# Nanobody variants against SdhE, mutation by mutation

The target is FAD assembly factor SdhE.

Target sequence: MDRDTRLKRLRFRAWHRGTKEADLLVGGYFDQLAAGWSDAEIDWFETLLEEQDVDIMAWALGSQPVPPQWQGPMMDRLRQLDYIPVEK

Starting nanobody, numbered sequentially rather than by an antibody scheme: QGQLVESGGGLVQPGGSLRLSCADAGDTFNILLMAWYRQAPGKERELVARITDDGDTNYADFVKGRFTISRDNAKSTLYLQMNSLKPEDTAMYYCARLKFVRGRDKLIMYWGQGTRVTVSA

Predicted complex (target, then binder):
């Protein structure tokens, strides 16, 4: 499967979580950052999407500690929240 | 109009302290988290500290125990107590609030205009 097709499938999964908050956070993260990802970073994200949205949101917002398996630069970036649209 | 108003910045010597405040005159519903970010000249804006709606706090590594984020009970005012200030802490400090706007189905980050902190050598 080529990279473009893989990314299109991941984008669909990122934006179709199950709540609007998760769609917007996970989908927004993907849209902002994914073009620059290595294959390992794509693998990391694809595996993350198998986790429950409530857990992903809790890690990203900081209401639960990040499990060791998810710690690292990709999670640090998700937690920066700088991909969220700015209101004036 | 602008709902977030920061104050408490200023000029301080290394080792000094400042307490930043951020008031929000708007409603406080649907706030997912509140945060302080900073931006030094020529650098990207970076997260300093955050507090979730549940009260859990997180700090950037460079803080190293020197800053404390807090809020009042009504979540209308956010604080950053800054101790042991260093010249590298010199930056514009911005208050931010992440809200889910249900009527628009959007996550929106609201920002203040910033307050300047200068730590002179």
């Amino acid at each position: 499967m080529d990279r473009d097709t893989r990314l299109k499938r991941l984008r669909f999964r990122a934006w179709h979580r199950g709540t609007k908050e998760a769609d917007l956070l996970v989908g927004g993260y993907f849209d902002q950052l994914a073009a620059g990802w290595s294959d390992a970073e794509i693998d990391w994200f694809e595996t993350l999407l198998e986790e429950q949205d409530v857990d992903i949101m809790a890690w990203a917002l900081g209401s639960q500690p990040v499990p060791p398996q998810w710690q690292g630069p990709m999670m640090d970036r998700l937690r920066q929240l700088d991909y969220i649209p700015v209101e004036k | 109009q602008g709902q977030l108003v920061e104050s408490g910045g200023g000029l301080v010597q290394p080792g000094g302290s400042l307490r930043l405040s951020c008031a929000d005159a708007g409603d406080t519903f649907n706030i997912l988290l509140m945060a302080w970010y900073r931006q030094a000249p020529g650098k990207e804006r970076e997260l300093v500290a955050r507090i979730t709606d549940d009260g859990d706090t997180n700090y950037a590594d460079f803080v190293k125990g020197r800053f404390t984020i807090s809020r009042d009970n009504a979540k209308s005012t956010l604080y950053l107590q800054m101790n042991s200030l260093k010249p590298e802490d010199t930056a514009m400090y911005y208050c931010a609030r992440l809200k889910f706007v249900r009527g628009r189905d959007k996550l929106i980050m609201y920002w203040g205009q910033g307050t300047r902190v200068t730590v002179s050598a």

All structures and binding outcomes here are computed predictions, with no measurements behind them.

## Trial 1: T52L and D105Q

Q: The nanobody's T52, in CDR2, rests against target G62 and S63, while its D105, in CDR3, meets target K20. Do T52L and D105Q weaken predicted binding?

A: Yes, severely, and the starting design stays. The variant cannot be placed reliably on the target. Leucine may crowd the target loop, or glutamine may give up an attraction to K20, but the pair hides which matters.

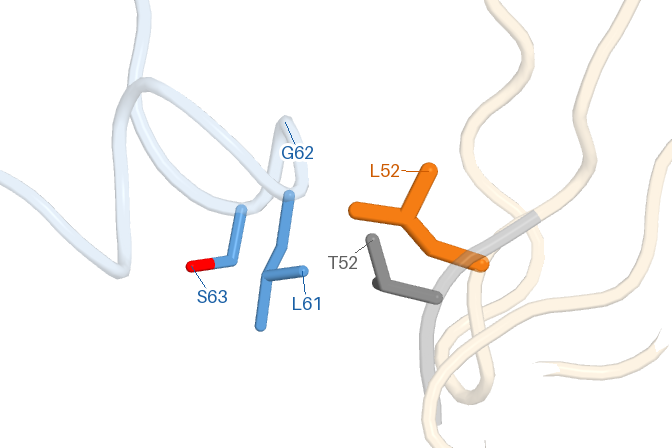
T52L beside target L61, G62 and S63, with the old side chain in gray, the new one in orange and target residues in blue. Each close-up shows one of several predicted models, with close polar atoms joined by dashes; only those that persist from model to model count as bonds in the text.

## Trial 2: L107M and I108R

Q: In CDR3, L107 nestles against target L24, L25 and I84, and I108 touches target E87. Does combining L107M with I108R raise, lower or preserve binding?

A: It lowers predicted binding sharply, so neither mutation is kept. Arginine looks like a natural partner for E87, but no trustworthy complex emerges to show such a pairing. Either change could be responsible.

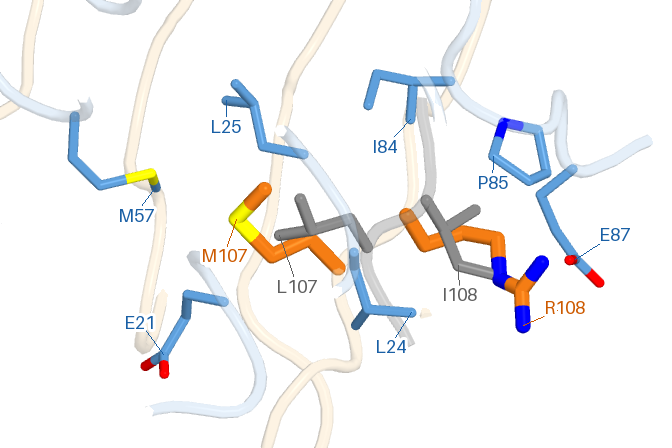
L107M and I108R, laid onto the earlier design's pose, near target L24, L25, I84 and E87.

## Trial 3: L107I

Q: The nanobody's L107 spans a hydrophobic patch made of the target's helical L24 and L25 and its loop residue I84. Is there any binding benefit from L107I alone?

A: None. It is a large predicted liability, leaves the binding geometry uncertain and is dropped. Isoleucine matches leucine in size but branches closer to the backbone, so this patch probably selects for shape as well as hydrophobicity.

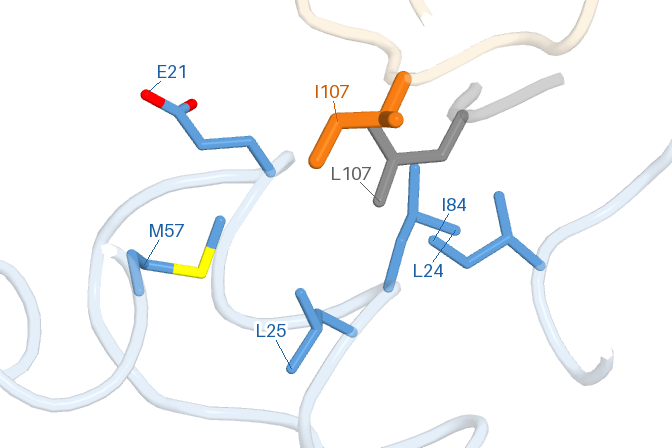
L107I among target E21, L24, L25, M57 and I84.

## Trial 4: D56S

Q: D56, in CDR2, lies against target S63. Does D56S hurt or help binding?

A: It helps in the prediction, and this variant becomes the best design so far. Serine keeps the contact and adds a hydrogen bond to the backbone of S63. Elsewhere, nanobody T52 reaches target L61, while nanobody R102 loses its salt bridge to target E21. A small, neutral hydroxyl group may suit this loop better than a carboxylate, which is costly to shield from water.

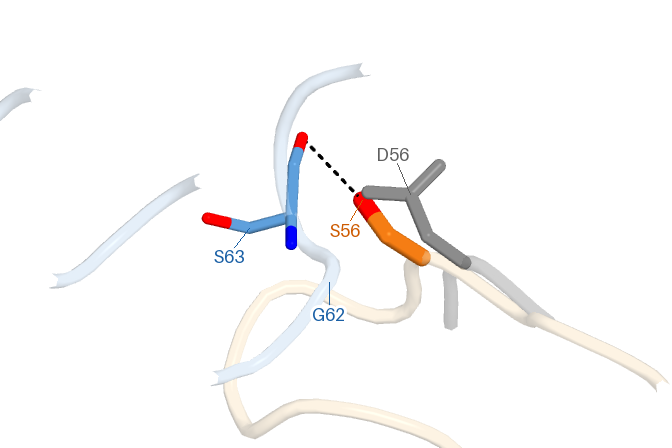
D56S next to target G62 and S63.

## Trial 5: N58E and I108L

Q: With S56 in place, N58 in CDR2 touches target G62 and hydrogen-bonds to its backbone, and I108 in CDR3 contacts target E87. Do N58E and I108L weaken binding?

A: No, they are predicted to strengthen it greatly, and both join S56 in the best design so far. E58 trades G62 for a salt bridge with target R79, and L108 touches target P85 as well as E87. Nanobody L32 and M109 gain contacts with target L61 and V86, respectively. Meanwhile, nanobody L33 leaves target L61 and L81, and nanobody R50 loses its hydrogen bond to the L61 backbone.

The new acid may offset repulsion between R50 and target R79, and leucine may fit its loop better. Neither mutation can take the credit alone.

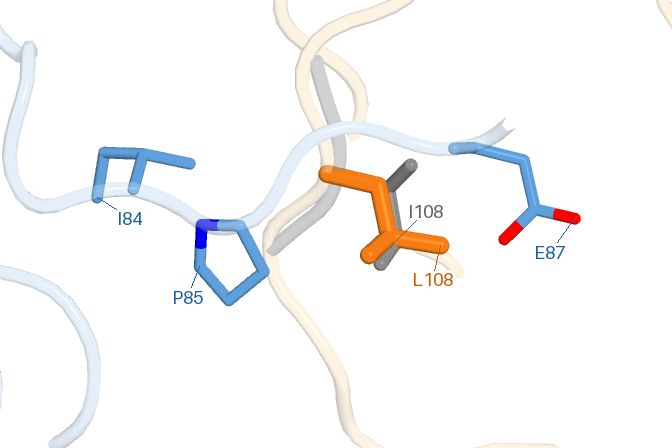
I108L alongside target I84, P85 and E87.

## Trial 6: M109I

Q: In CDR3, M109 lays its side chain against target L81 and V86, and its backbone hydrogen-bonds to those of target P85 and E87. Does M109I raise, lower or preserve binding?

A: It lowers modelled binding by a wide margin, so methionine stays. The backbone bonds and the L81 contact survive, but isoleucine touches target I84 instead of V86. A shorter, branched side chain probably lacks the reach and flexibility this site favors.

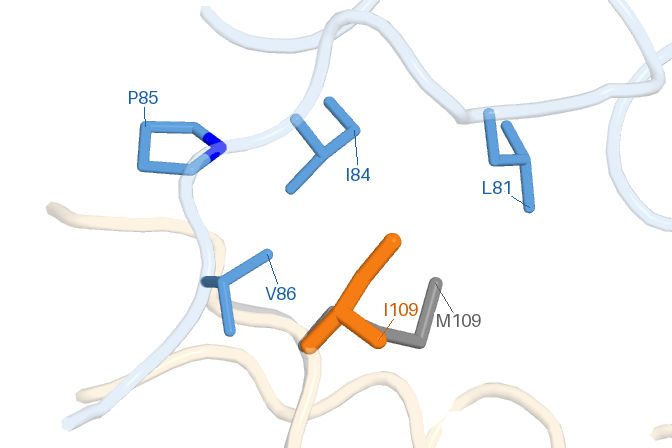
M109I with target L81, I84, P85 and V86.

## Trial 7: T52Y and L107M

Q: Nanobody T52 sits against target L61, G62 and S63, and nanobody L107 against target L24, L25 and I84. Any binding benefit from T52Y with L107M?

A: None. The pair is a major predicted liability, yields no dependable bound structure and is discarded. L107M has now appeared in two poor variants, though never alone, and a bulky tyrosine could also disrupt the fit.

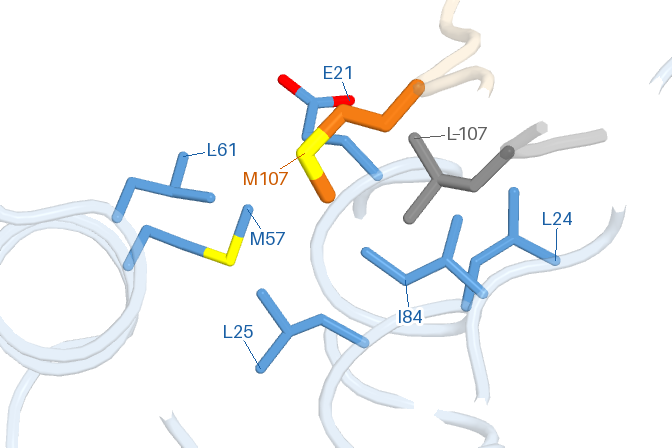
L107M near target residues including L24, L25, M57 and I84.

## Trial 8: K106Y and M109H

Q: In CDR3, K106 only grazes target L24, whereas M109 contacts target L81 and V86 and pairs with the target backbone. Do K106Y and M109H hurt or help?

A: They hurt predicted binding badly, and neither is carried forward. No reliable arrangement is available to inspect. Histidine's rigid, polar ring may be a poor substitute for methionine, but K106Y cannot be cleared.

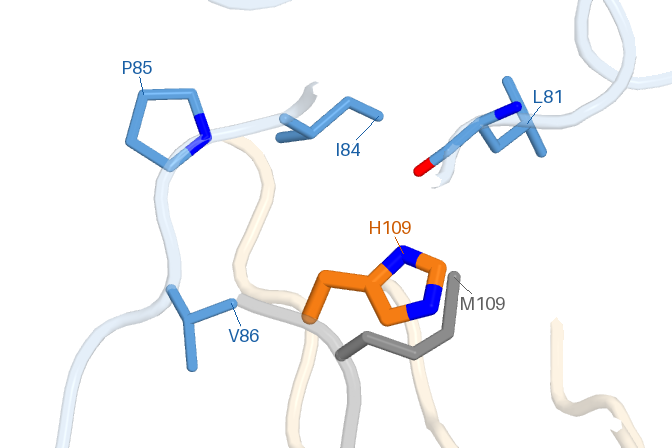
M109H beside target L81, I84, P85 and V86.

## Trial 9: D54G

Q: D54, in CDR2, makes only glancing contact with target S63. Does D54G weaken binding?

A: No, predicted binding looks unaffected, and the best design so far keeps D54. Glycine has no consistent contact with the target, which suggests that the aspartate contributes little.

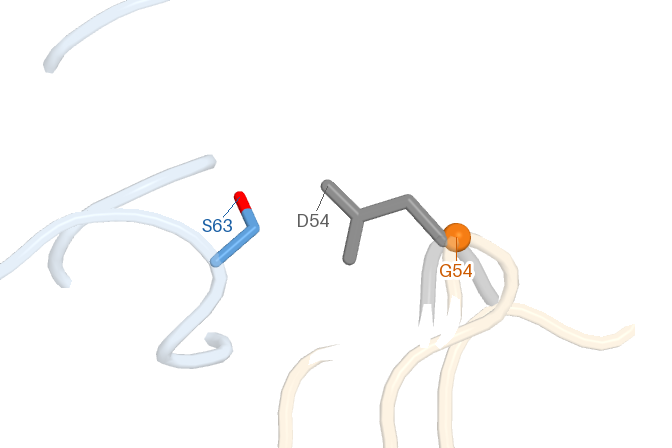
D54G near target S63.

## Trial 10: R50K and L107I

Q: R50, in CDR2, hydrogen-bonds to the backbone of target A60 and R79, despite lying near R79's positive charge. Nanobody L107 covers target L24, L25 and I84. Do R50K and L107I raise, lower or preserve binding?

A: They lower it steeply in the prediction, with no credible complex, and both are dropped. Lysine might not reproduce arginine's hydrogen bonds, but L107I was very damaging by itself, so this says little about R50K.

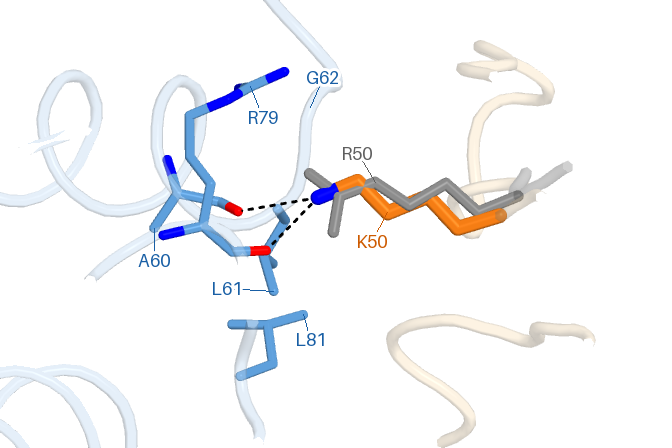
R50K with target A60, L61, G62, R79 and L81.

## Trial 11: N30G and G103R

Q: Neither N30 in CDR1 nor G103 in CDR3 holds a lasting contact with the target. Any binding benefit from N30G with G103R?

A: Yes, a predicted benefit, and both enter the best design so far. Neither new residue makes a lasting contact either, so the contacts do not explain the gain. Changes in loop shape or overall charge are possible causes.

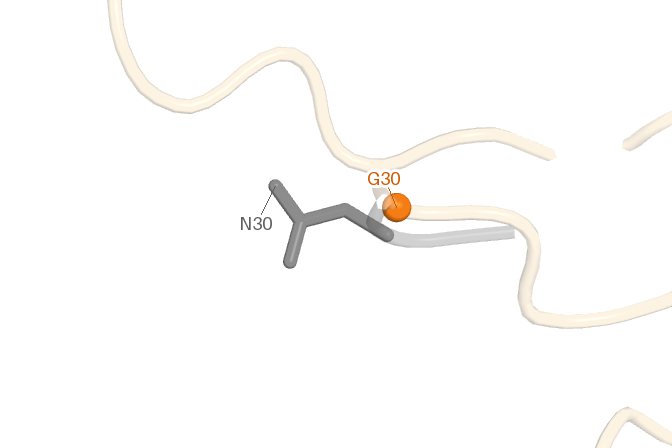
N30G, with no target residue close enough to be drawn.

## Trial 12: R102Y and D105Y

Q: In CDR3, R102 now has no regular partner on the target, while D105 leans on target K20. Do R102Y and D105Y hurt or help?

A: They hurt computed binding and are not kept. Y105 still meets K20, and Y102 just brushes it. Losing a negative charge beside that lysine may be the cost. This would fit the earlier variant containing D105Q, although neither trial isolates position 105.

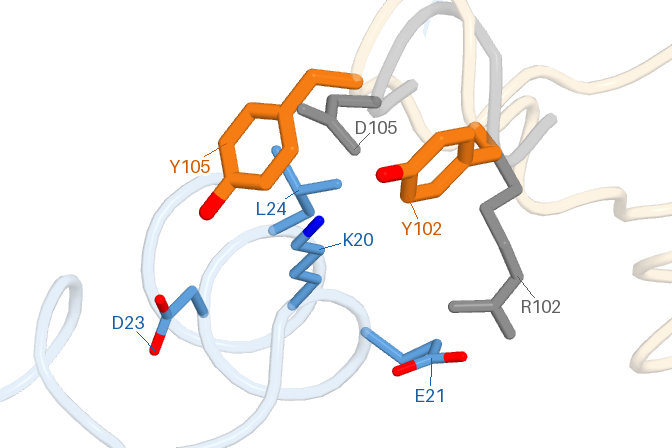
R102Y and D105Y near target K20, E21, D23 and L24.

## Trial 13: R102K and L108K

Q: Nanobody R102 makes no stable target contact, and nanobody L108 lies along target P85 and E87. Do R102K and L108K weaken binding?

A: Yes, predicted binding falls a long way, and both are rejected. K102 has no stable contact either. K108 retains leucine's neighbors and forms a salt bridge with E87, but nanobody R104 loses its own bridge to that residue. The variant may merely exchange one ion pair for another while sacrificing a hydrophobic side chain.

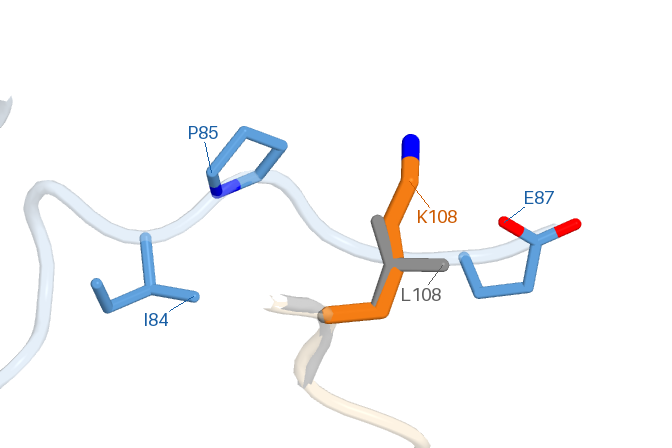
L108K alongside target I84, P85 and E87.

## Trial 14: D54G with G30 and R103 in place

Q: Nanobody D54 still only skims target S63. Does D54G raise, lower or preserve binding in this background?

A: It preserves predicted binding, and D54 again stays. Glycine finds no steady partner, reinforcing the impression that this position is peripheral.

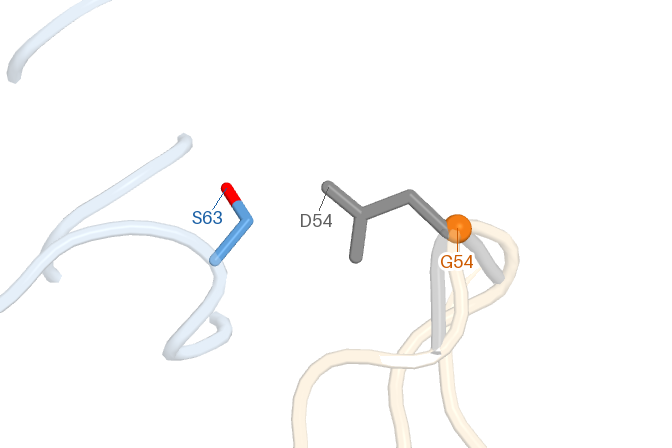
D54G beside target S63.

## Trial 15: Y110R

Q: Y110, in CDR3, rests on target E87. Any binding benefit from Y110R?

A: None. It is a predicted liability, so tyrosine remains. R110 keeps the contact and forms a salt bridge with E87, as does nanobody R97, and nanobody L33 picks up target L61. However, the nanobody's R104 loses its bridge to E87, its L108 loses target P85, and its M109 loses target V86. The new charge pairs apparently do not repay the disturbed packing along this loop.

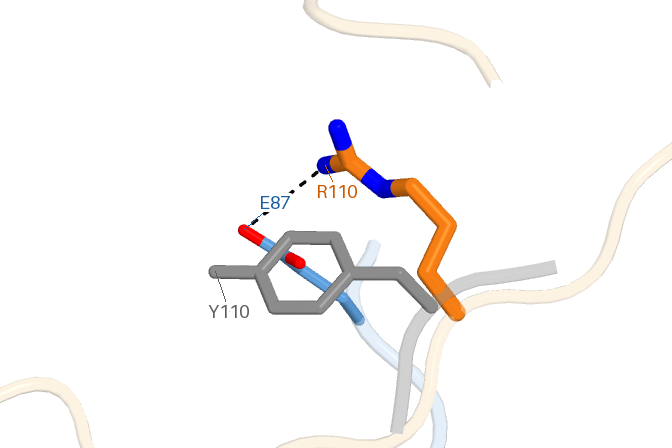
Y110R next to target E87.

## Trial 16: R104Y and M109R

Q: In CDR3, R104 forms a salt bridge with target E87, and M109's side chain touches target L81 and V86. Do R104Y and M109R hurt or help?

A: Neither, according to the prediction, so the best design so far is unchanged. Y104 has no persistent target contact. R109 keeps methionine's contacts and backbone pairing, also touches target D82 and I84, and hydrogen-bonds to the backbone of target L81, D82 and I84.

Arginine is long and flexible like methionine, which may explain why it is accommodated where isoleucine is not. Its new bonds could be offsetting the lost salt bridge, or both mutations could be nearly neutral.

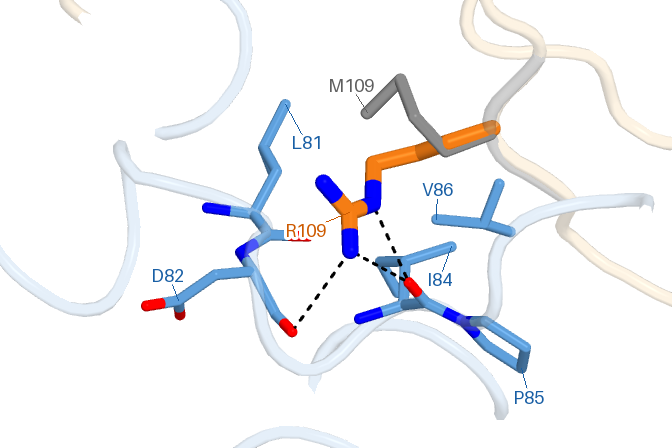
M109R among target L81, D82, I84, P85 and V86.

## Trial 17: T52V

Q: T52, in CDR2, contacts target L61, G62 and S63. Does T52V weaken binding?

A: No, modelled binding is about the same, and threonine stays. Valine touches the same residues, while nanobody L33 gains target L81 and nanobody S56 loses its packing against S63. Since valine has threonine's shape without the hydroxyl, size probably matters more here than polarity.

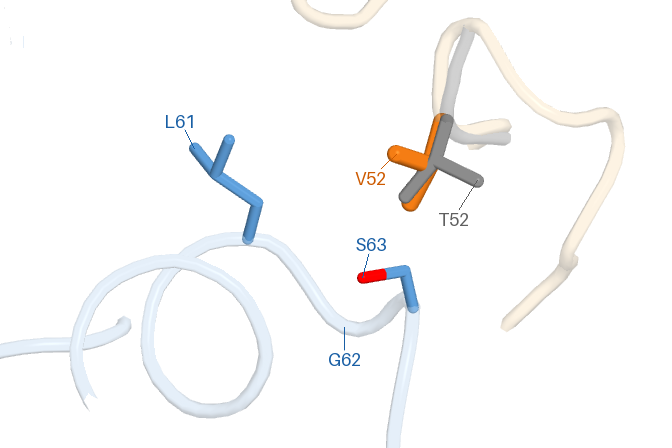
T52V against target L61, G62 and S63.

## The final design

The best design overall comes from trial 11 and carries N30G, D56S, N58E, G103R and I108L. Its predicted binding is far better than that of the starting nanobody, and its interface is modelled with confidence.

Final sequence: QGQLVESGGGLVQPGGSLRLSCADAGDTFGILLMAWYRQAPGKERELVARITDDGSTEYADFVKGRFTISRDNAKSTLYLQMNSLKPEDTAMYYCARLKFVRRRDKLLMYWGQGTRVTVSA

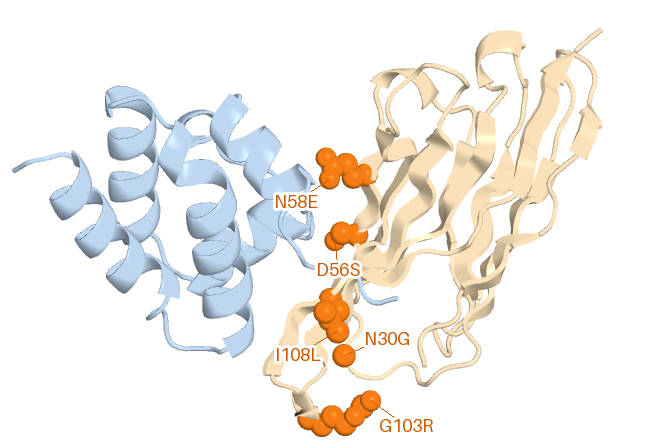
The whole final complex, with the target in pale blue, the nanobody in pale orange and the side chains that differ from the start as orange spheres.

## What SdhE wants from a binder

The predictions favor a closely fitted CDR3. Binder position 107 does best with leucine against target L24, L25 and I84. Position 109 suits a long, flexible side chain that reaches target L81 and V86 while its backbone pairs with target P85 and E87. Methionine serves, as does arginine when accompanied by R104Y. Binder L108, Y110 and R104 gather around target E87, and binder D105 sits by target K20. The binder's L32, L98, F100 and W111 add further packing, but no trial tests them.

In CDR2, the predictions favor small residues against the target's L61 to S63 stretch: threonine or valine at 52 and serine at 56. The best design also engages target R79 through a backbone hydrogen bond from R50 and a salt bridge from E58, whose benefit is seen only together with I108L. Binder position 54 tolerates losing its side chain.

The clearest things to avoid are isoleucine at binder position 107 or 109 and arginine at 110. Larger residues at 52, replacements for D105 and positive charges at 108 are also suspect, though they appear only in paired mutations. A new salt bridge to target E87 is not enough to improve predicted binding when it comes at the expense of existing contacts.